The target was a PIN domain-containing protein from the Parcubacteria group.

Target sequence: MSYLLDSNILIDFLNGHKETYAWVADQRKAGSILKISFVSRIEVLSLSELKDSQIKQIEDFLNTFDMNPFVSLDILGTAAALRRKKLLTLGDATIAATAIVGRMTLVTNDKKMLKVAKELVPVLSV

Starting nanobody, numbered sequentially along the chain: QVQLQESGGGLVQAGGSLRLSCAASGSVSSISASGWYRQAPGKQREFVAISGILRTEYAGSVKGRFTISRDNAKNTVYLQMNSLEPEDTAVYYCNVGVGSNNYWGQGTQVTVSA

The two are predicted to dock like this:
């Protein structure tokens, strides 16, 4: 099973949220493929007031997920199509497009993302 | 591969304190998160504390009494337990996220007598 984790899931993990921690641990034990978009890497590392030691720890954490630093034309086109509907921000549209093109389950606790993406790709909240 | 060994459990009277240690050995790289869970006889394993990179969360029943901490030089996670109550009696397990894996210790018994 392949999952694409939205930024809020990664942030919840970093904040020690028990449900998110347990879910990630269970998926890794099961051998699930956990992926992130480059958008999520930017958003997580953009948190205000991070200390240098925290940045290093977060980078190490993010590096444990699969992430292609190069974005395919299919993802760009799909994100643009979602943007034309004016329902999602550029970041959210790019994350959703990554899940759609990659045929992954999108994992998010954002209610807007759940509502919009469920019509296009499997979605899961934690 | 990482192995975890808990220690520091034992018998203590109510109101007392214990410090649990969880020493990680093997191929220990960057620890992404660490936590403590406990399981009383006949009950499900329950969350005690998780230390994430940004924040730590505690179960409501232990908040203010228990403190999780870590010594990165020793690859050891600690749980300081103060003001212990008989209801804290359980086997305590540590869980540590290293790389793409999570590891469990074998557990250490904590018994709090009235």
């Amino acid at each position: 099973m392949s999952y694409l984790l939205d930024s809020n899931i990664l942030i919840d993990f970093l904040n020690g949220h028990k449900e998110t921690y347990a879910w990630v641990a269970d998926q890794r034990k099961a051998g699930s493929i956990l992926k992130i978009s480059f958008v999520s890497r930017i958003e997580v590392l953009s948190l205000s007031e991070l200390k240098d030691s925290q940045i290093k720890q977060i980078e190490d954490f993010l590096n444990t997920f699969d992430m292609n630093p190069f974005v395919s034309l299919d993802i760009l086109g799909t994100a643009a199509a979602l943007r034309r509907k004016k329902l999602l921000t550029l970041g959210d549209a790019t994350i959703a497009a990554t899940a759609i093109v990659g045929r992954m389950t999108l994992v998010t606790n954002d209610k807007k993302m759940l509502k919009v993406a469920k019509e296009l790709v499997p979605v899961l909240s934690v | 591969q990482v192995q975890l060994q808990e220690s520091g459990g034992g018998l203590v009277q109510a109101g007392g304190s214990l410090r649990l240690s969880c020493a990680a050995s093997g191929s220990v790289s960057s620890i992404s998160a660490s936590g403590w869970y406990r399981q009383a006889p006949g009950k499900q394993r329950e969350f005690v504390a998780i230390s994430g990179i940004l924040r730590t969360e505690y179960a409501g029943s232990v908040k203010g009494r228990f403190t999780i901490s870590r010594d990165n030089a020793k690859n050891t996670v600690y749980l300081q337990m103060n003001s212990l109550e008989p209801e804290d009696t359980a086997v305590y397990y540590c869980n540590v996220g290293v790389g793409s894996n999570n590891y469990w210790g074998q557990g250490t018994q904590v018994t709090v007598s009235a």

All structures and effects on binding came from a structure prediction model, so they are plausible estimates rather than measurements.

The first variant combined Ser32→Ala in the binder's CDR1 with Arg55→Ile in CDR2, and was predicted to bind far more weakly than the starting design, its parent. Ser32 had rested against target Phe61, while Arg55 had touched target Asn15 and shared a backbone hydrogen bond with target Leu14. The variant could not be placed reliably, so the cause was unclear.

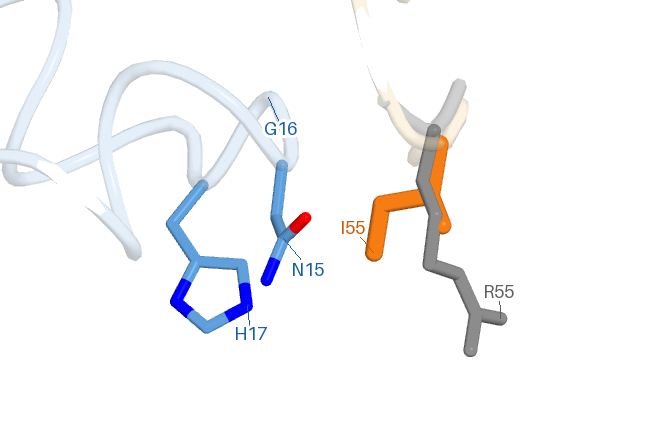
Arg55→Ile near target Asn15, Gly16 and His17, with the old side chain gray, the new one orange and target residues blue. Each close-up shows one of several predicted models, with close polar atoms joined by dashes; only those that persist from model to model count as bonds in the text.

Ala33→Gly in CDR1, together with Gly97→Leu in CDR3, gave tighter predicted binding. Ala33 had lain against target Phe13 and Tyr21, whereas Gly97 had only grazed Tyr21. Now Gly33 made little contact, and Leu97 covered both rings and target Ala25. Better burial of this hydrophobic patch may have outweighed the lost hydrogen bonds from binder Ser30 to target Asp60 and from binder Asn102 to Tyr21, especially as Asn102 bonded to the Ala25 backbone instead. This variant became the parent.

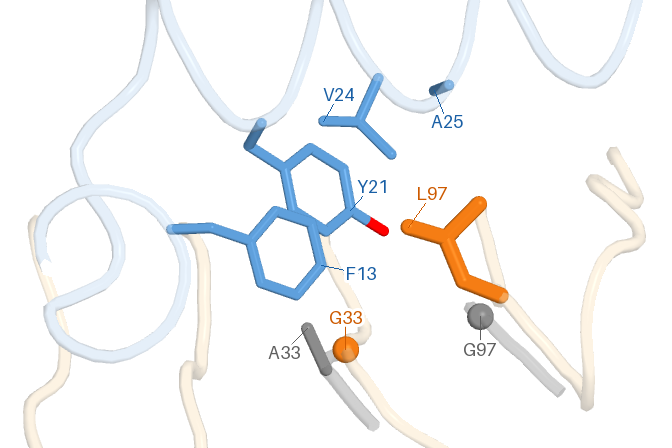
Gly97→Leu and Ala33→Gly beside target Phe13, Tyr21, Val24 and Ala25.

With Ser34→Tyr in CDR1 and Ile53→Gln in CDR2, the nanobody was predicted to bind much more weakly. Ser34 had scarcely reached target Tyr21, but Ile53 had nestled among target Leu14, Gln57 and Ile58. No dependable complex emerged; a polar amide in that largely hydrophobic site, or a bulky ring at 34, could have been responsible.

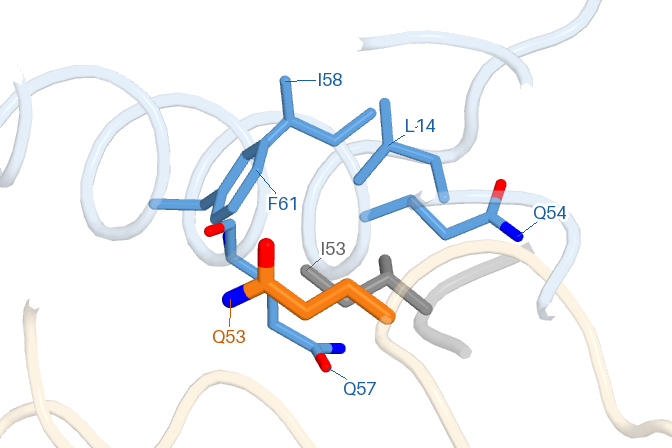
Ile53→Gln, laid onto the parent's pose, among target Leu14, Gln57 and Ile58.

Predicted binding was also far weaker for Ser34→Ala and Gly35→Ser in CDR1 with Val96→Phe in CDR3. Positions 34 and 96 stayed at the fringe of target Tyr21. Ser35 now pressed on that ring while binder Asn95 lost its packing there, suggesting that a side chain at 35 competed for the space.

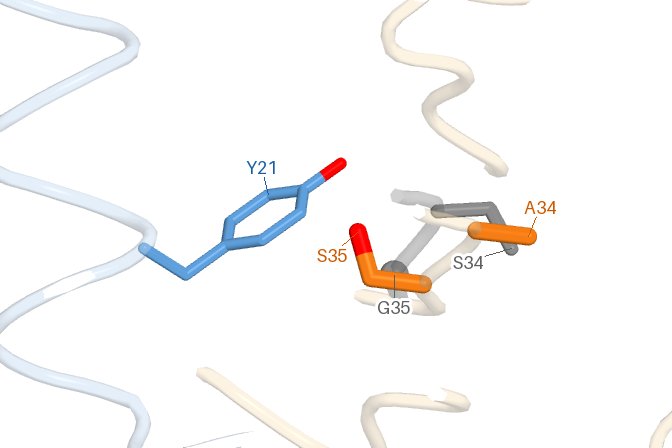
Gly35→Ser and Ser34→Ala next to target Tyr21.

A variant carrying Ser32→Val, Arg55→His and the CDR2 substitution Glu57→Phe was predicted to bind much more weakly. Val32 still met target Phe61, and His55 still met target Asn15, but the backbone bond from 55 to target Leu14 disappeared. Phe57 leaned on target Lys18 but could not replace glutamate's hydrogen bond to its backbone. Losing these polar links probably loosened CDR2.

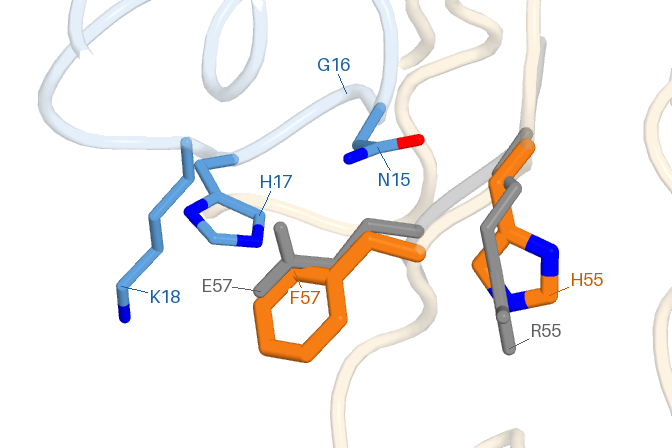
Arg55→His and Glu57→Phe along the target stretch from Asn15 to Lys18.

Pairing Glu57→Gln with Asn95→Ile in CDR3 weakened predicted binding sharply. The new glutamine found a hydrogen bond to the backbone of target Asn15. However, Asn95 had both packed against and hydrogen-bonded to target Tyr21, and isoleucine kept no lasting contact. Binder Leu97 and Asn102 also lost interactions with target Ala25, so Asn95 may have helped to seat the whole loop.

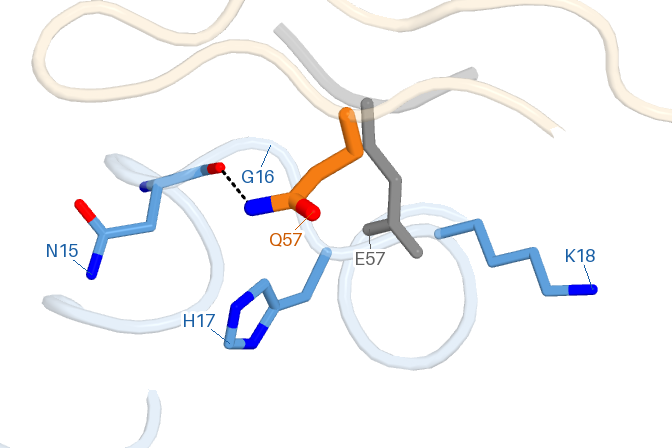
Glu57→Gln with target Asn15, Gly16, His17 and Lys18.

Gly33→Ala, Arg55→Gly and the CDR3 substitution Ser100→Arg together left predicted binding about unchanged. Ala33 regained target Phe13 and Tyr21, and Gly55 kept the backbone bond to target Leu14. Where serine had made little contact, Arg100 formed a salt bridge with target Asp66 and a hydrogen bond to the backbone of target Thr64, though it approached the positive charge of target Arg28. Binder Leu97 lost its packing on target Tyr21 and Ala25, perhaps cancelling the gains. The parent was retained.

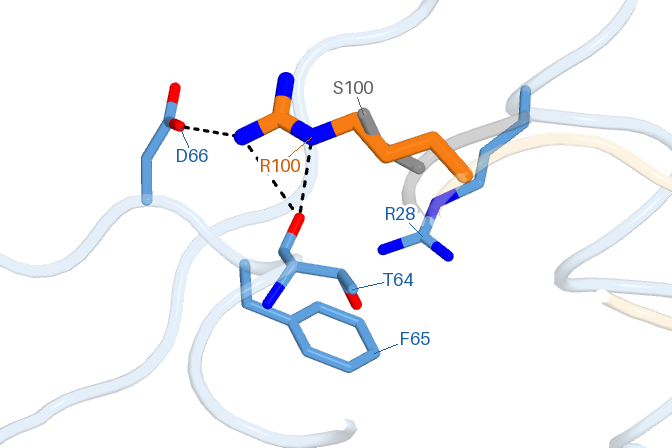
Ser100→Arg near target Arg28, Thr64 and Asp66.

The combination of Gly33→Leu, Ser34→Trp and Asn95→Gly was predicted to bind far more weakly. All three positions had bordered target Tyr21. With no trustworthy structure, crowding by the large side chains and loss of the asparagine's hydrogen bonding were both possible explanations.

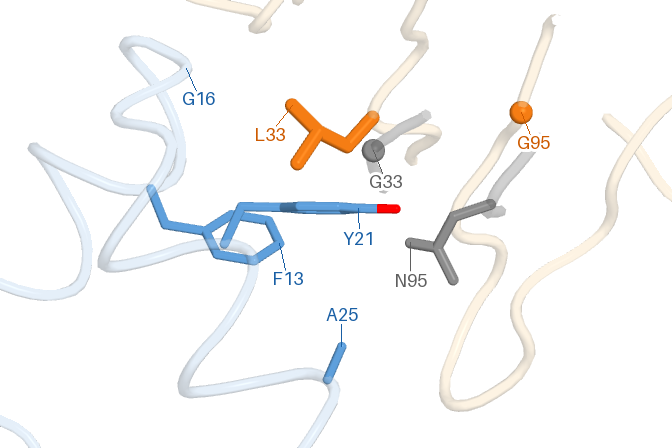
Gly33→Leu and Asn95→Gly around target Phe13, Gly16, Tyr21 and Ala25.

Much weaker binding was predicted for Ile53→Thr with Leu97→Arg. Ile53 had covered target Leu14 and Ile58, and Leu97 had covered target Phe13, Tyr21 and Ala25. The variant found no convincing position, plausibly because a smaller polar residue and a charged one were poor partners for these nonpolar surfaces.

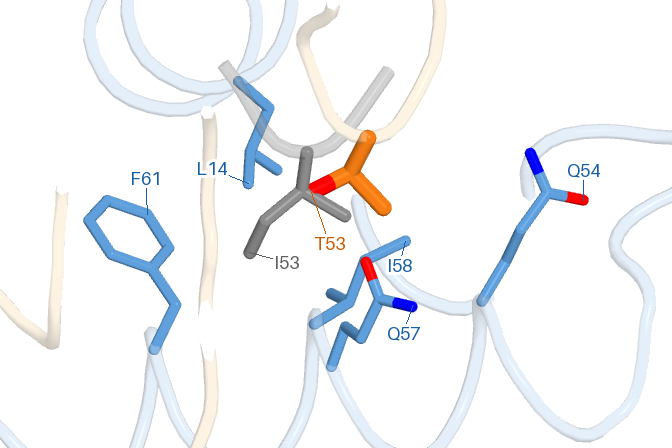
Ile53→Thr among target Leu14, Gln54, Gln57, Ile58 and Phe61.

Leu97→Gly and Asn102→Ser, both in CDR3, made predicted binding far weaker. They removed the leucine from the patch around target Phe13 and shortened the side chain that had reached the backbone of target Ala25. The binding mode became uncertain. The starting design had also carried Gly97, but with Ala33 covering the aromatic rings; glycine at both positions probably left them bare.

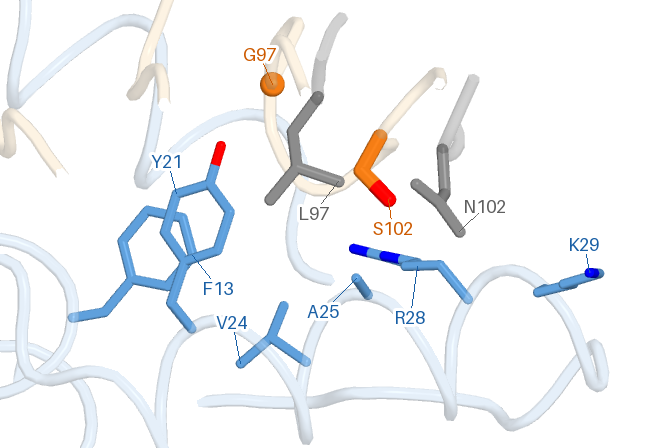
Leu97→Gly and Asn102→Ser facing target Phe13, Tyr21, Ala25 and Arg28.

A variant with Gly33→Trp, Glu57→Tyr and Leu97→Ile was predicted to bind much more weakly, and its placement was unreliable. Tryptophan may have lacked room beside target Tyr21, and tyrosine may have forfeited glutamate's bond to the backbone of target Lys18. In this company, the milder change at 97 could not be judged.

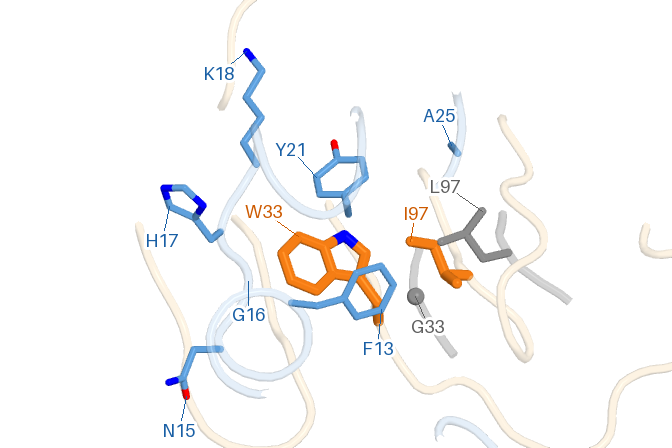
Leu97→Ile and Gly33→Trp near target Phe13, Gly16, Tyr21 and Ala25.

Ser30→Phe in CDR1, with Asn95→Asp and Ser100→Phe, led to weaker predicted binding. Phe30 extended serine's contact with target Asp60 to target Phe61 and Thr64, and Phe100 also lay against Thr64. Asp95 kept a side-chain hydrogen bond to target Tyr21 but lost the backbone one, and binder Asn102 lost its bond to target Ala25. The added aromatic contact apparently did not repay those losses.

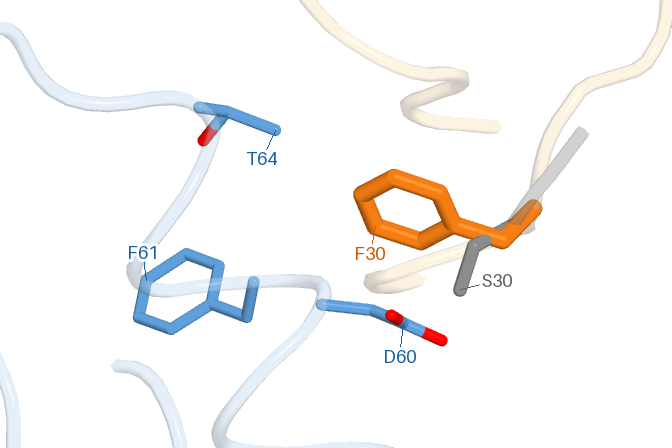
Ser30→Phe beside target Asp60, Phe61 and Thr64.

When Glu57→Ser was combined with Ser100→Arg, the nanobody was predicted to bind more tightly. Ser57 hydrogen-bonded to the target backbone at Gly16, where glutamate had used Lys18. Arg100 again paired with target Asp66 and bonded to the backbone of target Thr64, despite nearby target Arg28, which lost its bond to binder Gly99. This time binder Leu97 kept its packing, which may explain the difference from the earlier Arg100 variant, although neither substitution was tested alone. Both were carried into the new parent.

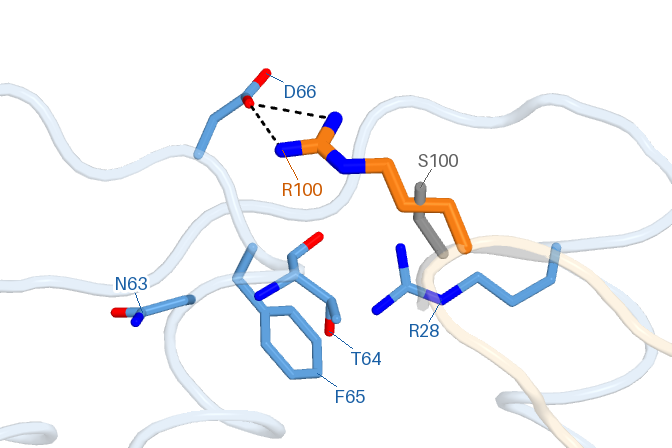
Ser100→Arg with target Arg28, Asn63, Thr64, Phe65 and Asp66.

Ser32→Trp, Ser34→Phe and the CDR2 substitution Gly52→Tyr produced far weaker predicted binding. Trp32 lay across target Phe13 and Tyr21 instead of Phe61, Tyr52 met target Asn15 and Gly16, and Phe34 had no stable partner. The nanobody shifted, and its Ile50 and framework Phe47 came away from target Lys18. The rings seemed to win their contacts by displacing the existing interface.

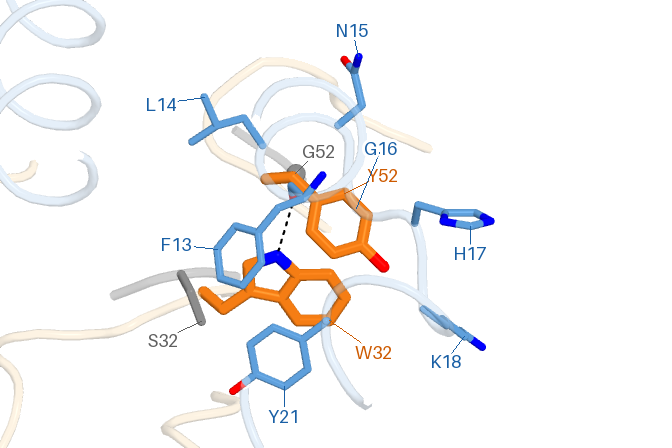
Ser32→Trp and Gly52→Tyr near target Phe13, Asn15, Gly16 and Tyr21, with the parent laid onto the new pose.

The variant bearing Ser32→Met, Ser34→Val and Gly35→Met was predicted to bind more weakly. Met32 reached beyond target Phe61 to Asp60 and Thor64, while Val34 remained marginal. Met35 settled on target Tyr21 and, as with Ser35, binder Asn95 lost its packing there. CDR3 gained hydrogen bonds to Tyr21 but lost interactions with target Ala25, again suggesting that filling position 35 disturbed that loop.

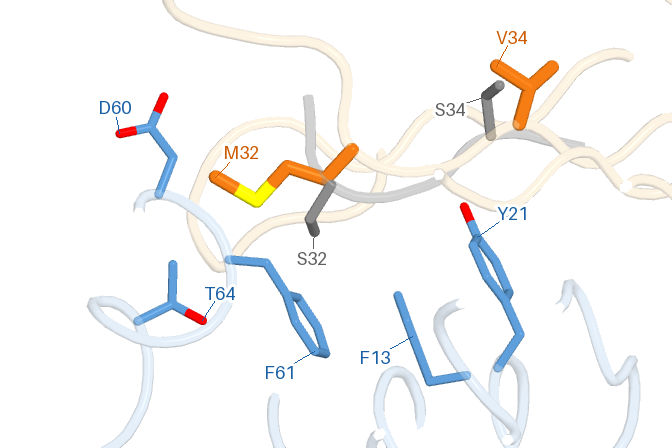
Ser32→Met and Ser34→Val with target Phe13, Tyr21, Asp60, Phe61 and Thor64.

For Gly33→Phe with Gly52→Val, the prediction was much weaker binding. Gly33 had skimmed target Phe13 and Tyr21, and Gly52 had lain just off target Phe13, Leu14 and Gly16. No reliable arrangement was found. These glycines may have mattered by leaving room for a close approach.

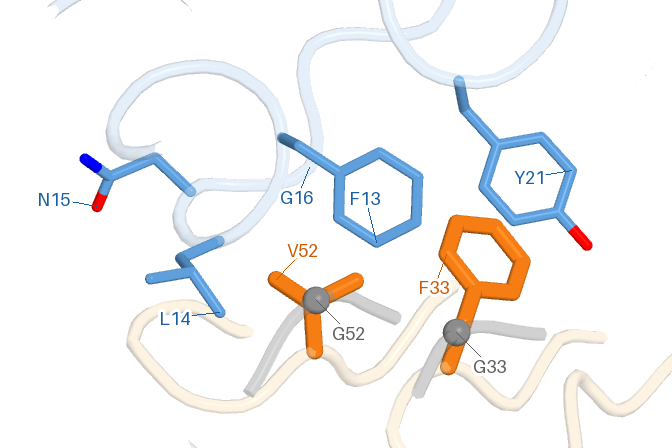
Gly52→Val and Gly33→Phe near target Phe13, Leu14, Gly16 and Tyr21.

With Ser32→Leu and Arg55→Thr, the variant was predicted to bind about as tightly as the parent. Leu32 touched target Asp60 as well as Phe61, and Thr55 kept the bond to target Leu14 while adding one to the backbone of target Asn15. Binder Asn95 and Leu97 lost packing on target Tyr21, possibly offsetting this. Neither substitution was kept.

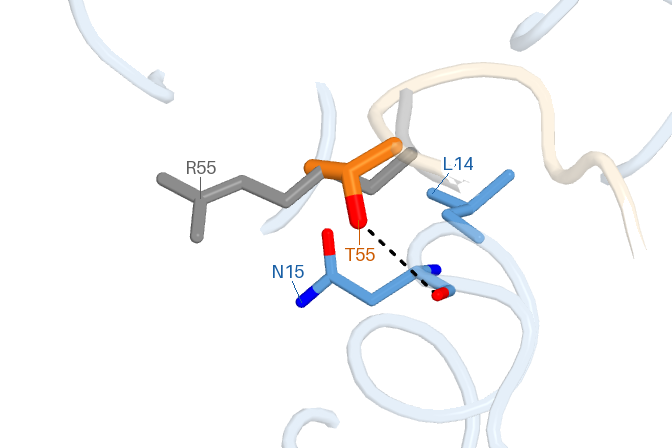
Arg55→Thr beside target Leu14 and Asn15.

Ser32→Asp and Gly52→Leu greatly weakened predicted binding, leaving no credible complex to inspect. Aspartate would have put a negative charge beside target Phe61 and near target Asp60, while leucine may have crowded the target surface around Leu14.

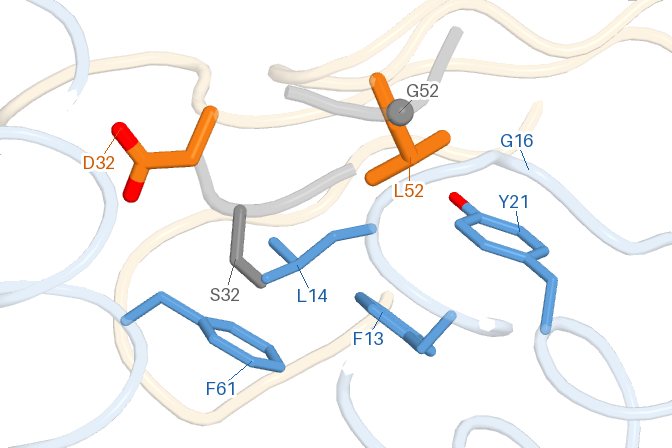
Gly52→Leu and Ser32→Asp with target Phe13, Leu14, Gly16, Tyr21 and Phe61.

A variant combining Ser34→Ala, Arg55→Gly and the CDR3 substitution Val98→Met was predicted to bind more tightly. Ala34 only brushed target Tyr21, and neither residue at 98 held a contact. Gly55 gave up arginine's packing on target Asn15 but preserved the backbone bond to target Leu14. The gains lay elsewhere: binder Ser30 bonded to target Asp60, binder Ser32 reached target Phe13, and binder Leu54 reached target Leu50. The loops may have settled differently, but contacts at the substituted positions did not explain the result. All three substitutions were kept.

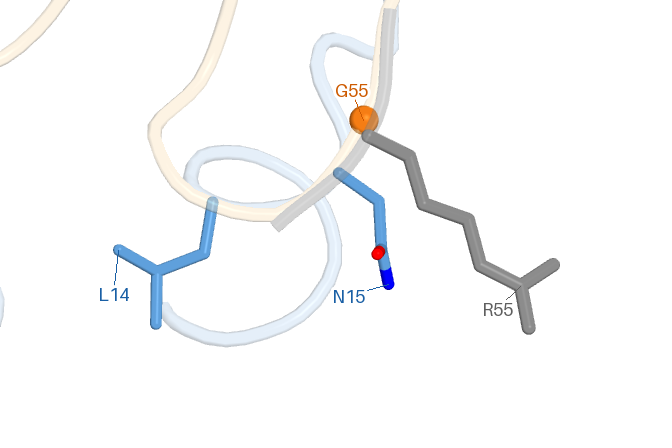
Arg55→Gly beside target Leu14 and Asn15.

That variant was the best overall and was predicted to bind far more tightly than the start. It carried Ala33→Gly, Ser34→Ala, Arg55→Gly, Glu57→Ser, Gly97→Leu, Val98→Met and Ser100→Arg.

Final sequence: QVQLQESGGGLVQAGGSLRLSCAASGSVSSISGAGWYRQAPGKQREFVAISGILGTSYAGSVKGRFTISRDNAKNTVYLQMNSLEPEDTAVYYCNVLMGRNNYWGQGTQVTVSA

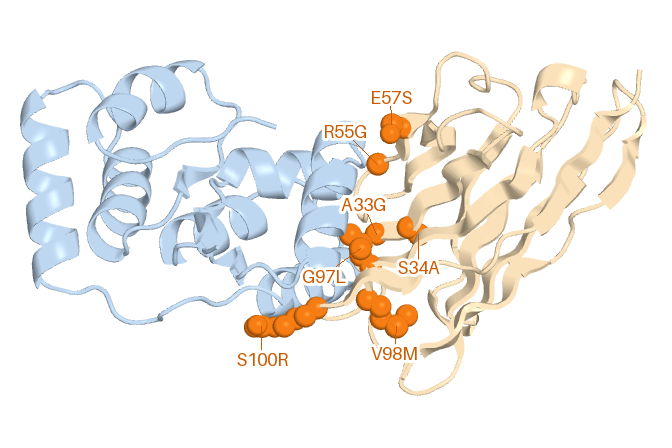
The final complex, with the target pale blue, the binder pale orange and side chains that differ from the start as orange spheres.

The predictions favored a binder that covered two hydrophobic areas with aliphatic side chains: Leu97 on target Phe13, Tyr21 and Ala25, and Ile53 and Leu54 on target Leu14 and Ile58. Around these they favored polar links, from Asn95 to target Tyr21, Asn102 to the backbone of target Ala25, Ser30 to target Asp60, and Arg100 to target Thr64 and Asp66. CDR2 held the target backbone from Leu14 to Gly16, largely through its own backbone, so glycine sufficed at 55 and a small hydrogen-bonding serine suited 57.

They also favored small binder residues at 33 and 34, and glycine at 35 and 52. The changes to avoid, each inferred from variants with several substitutions, were bulk at those positions, aromatic rings at 57, tryptophan or aspartate at 32, polar or charged residues at 53 and 97, and replacement of Asn95.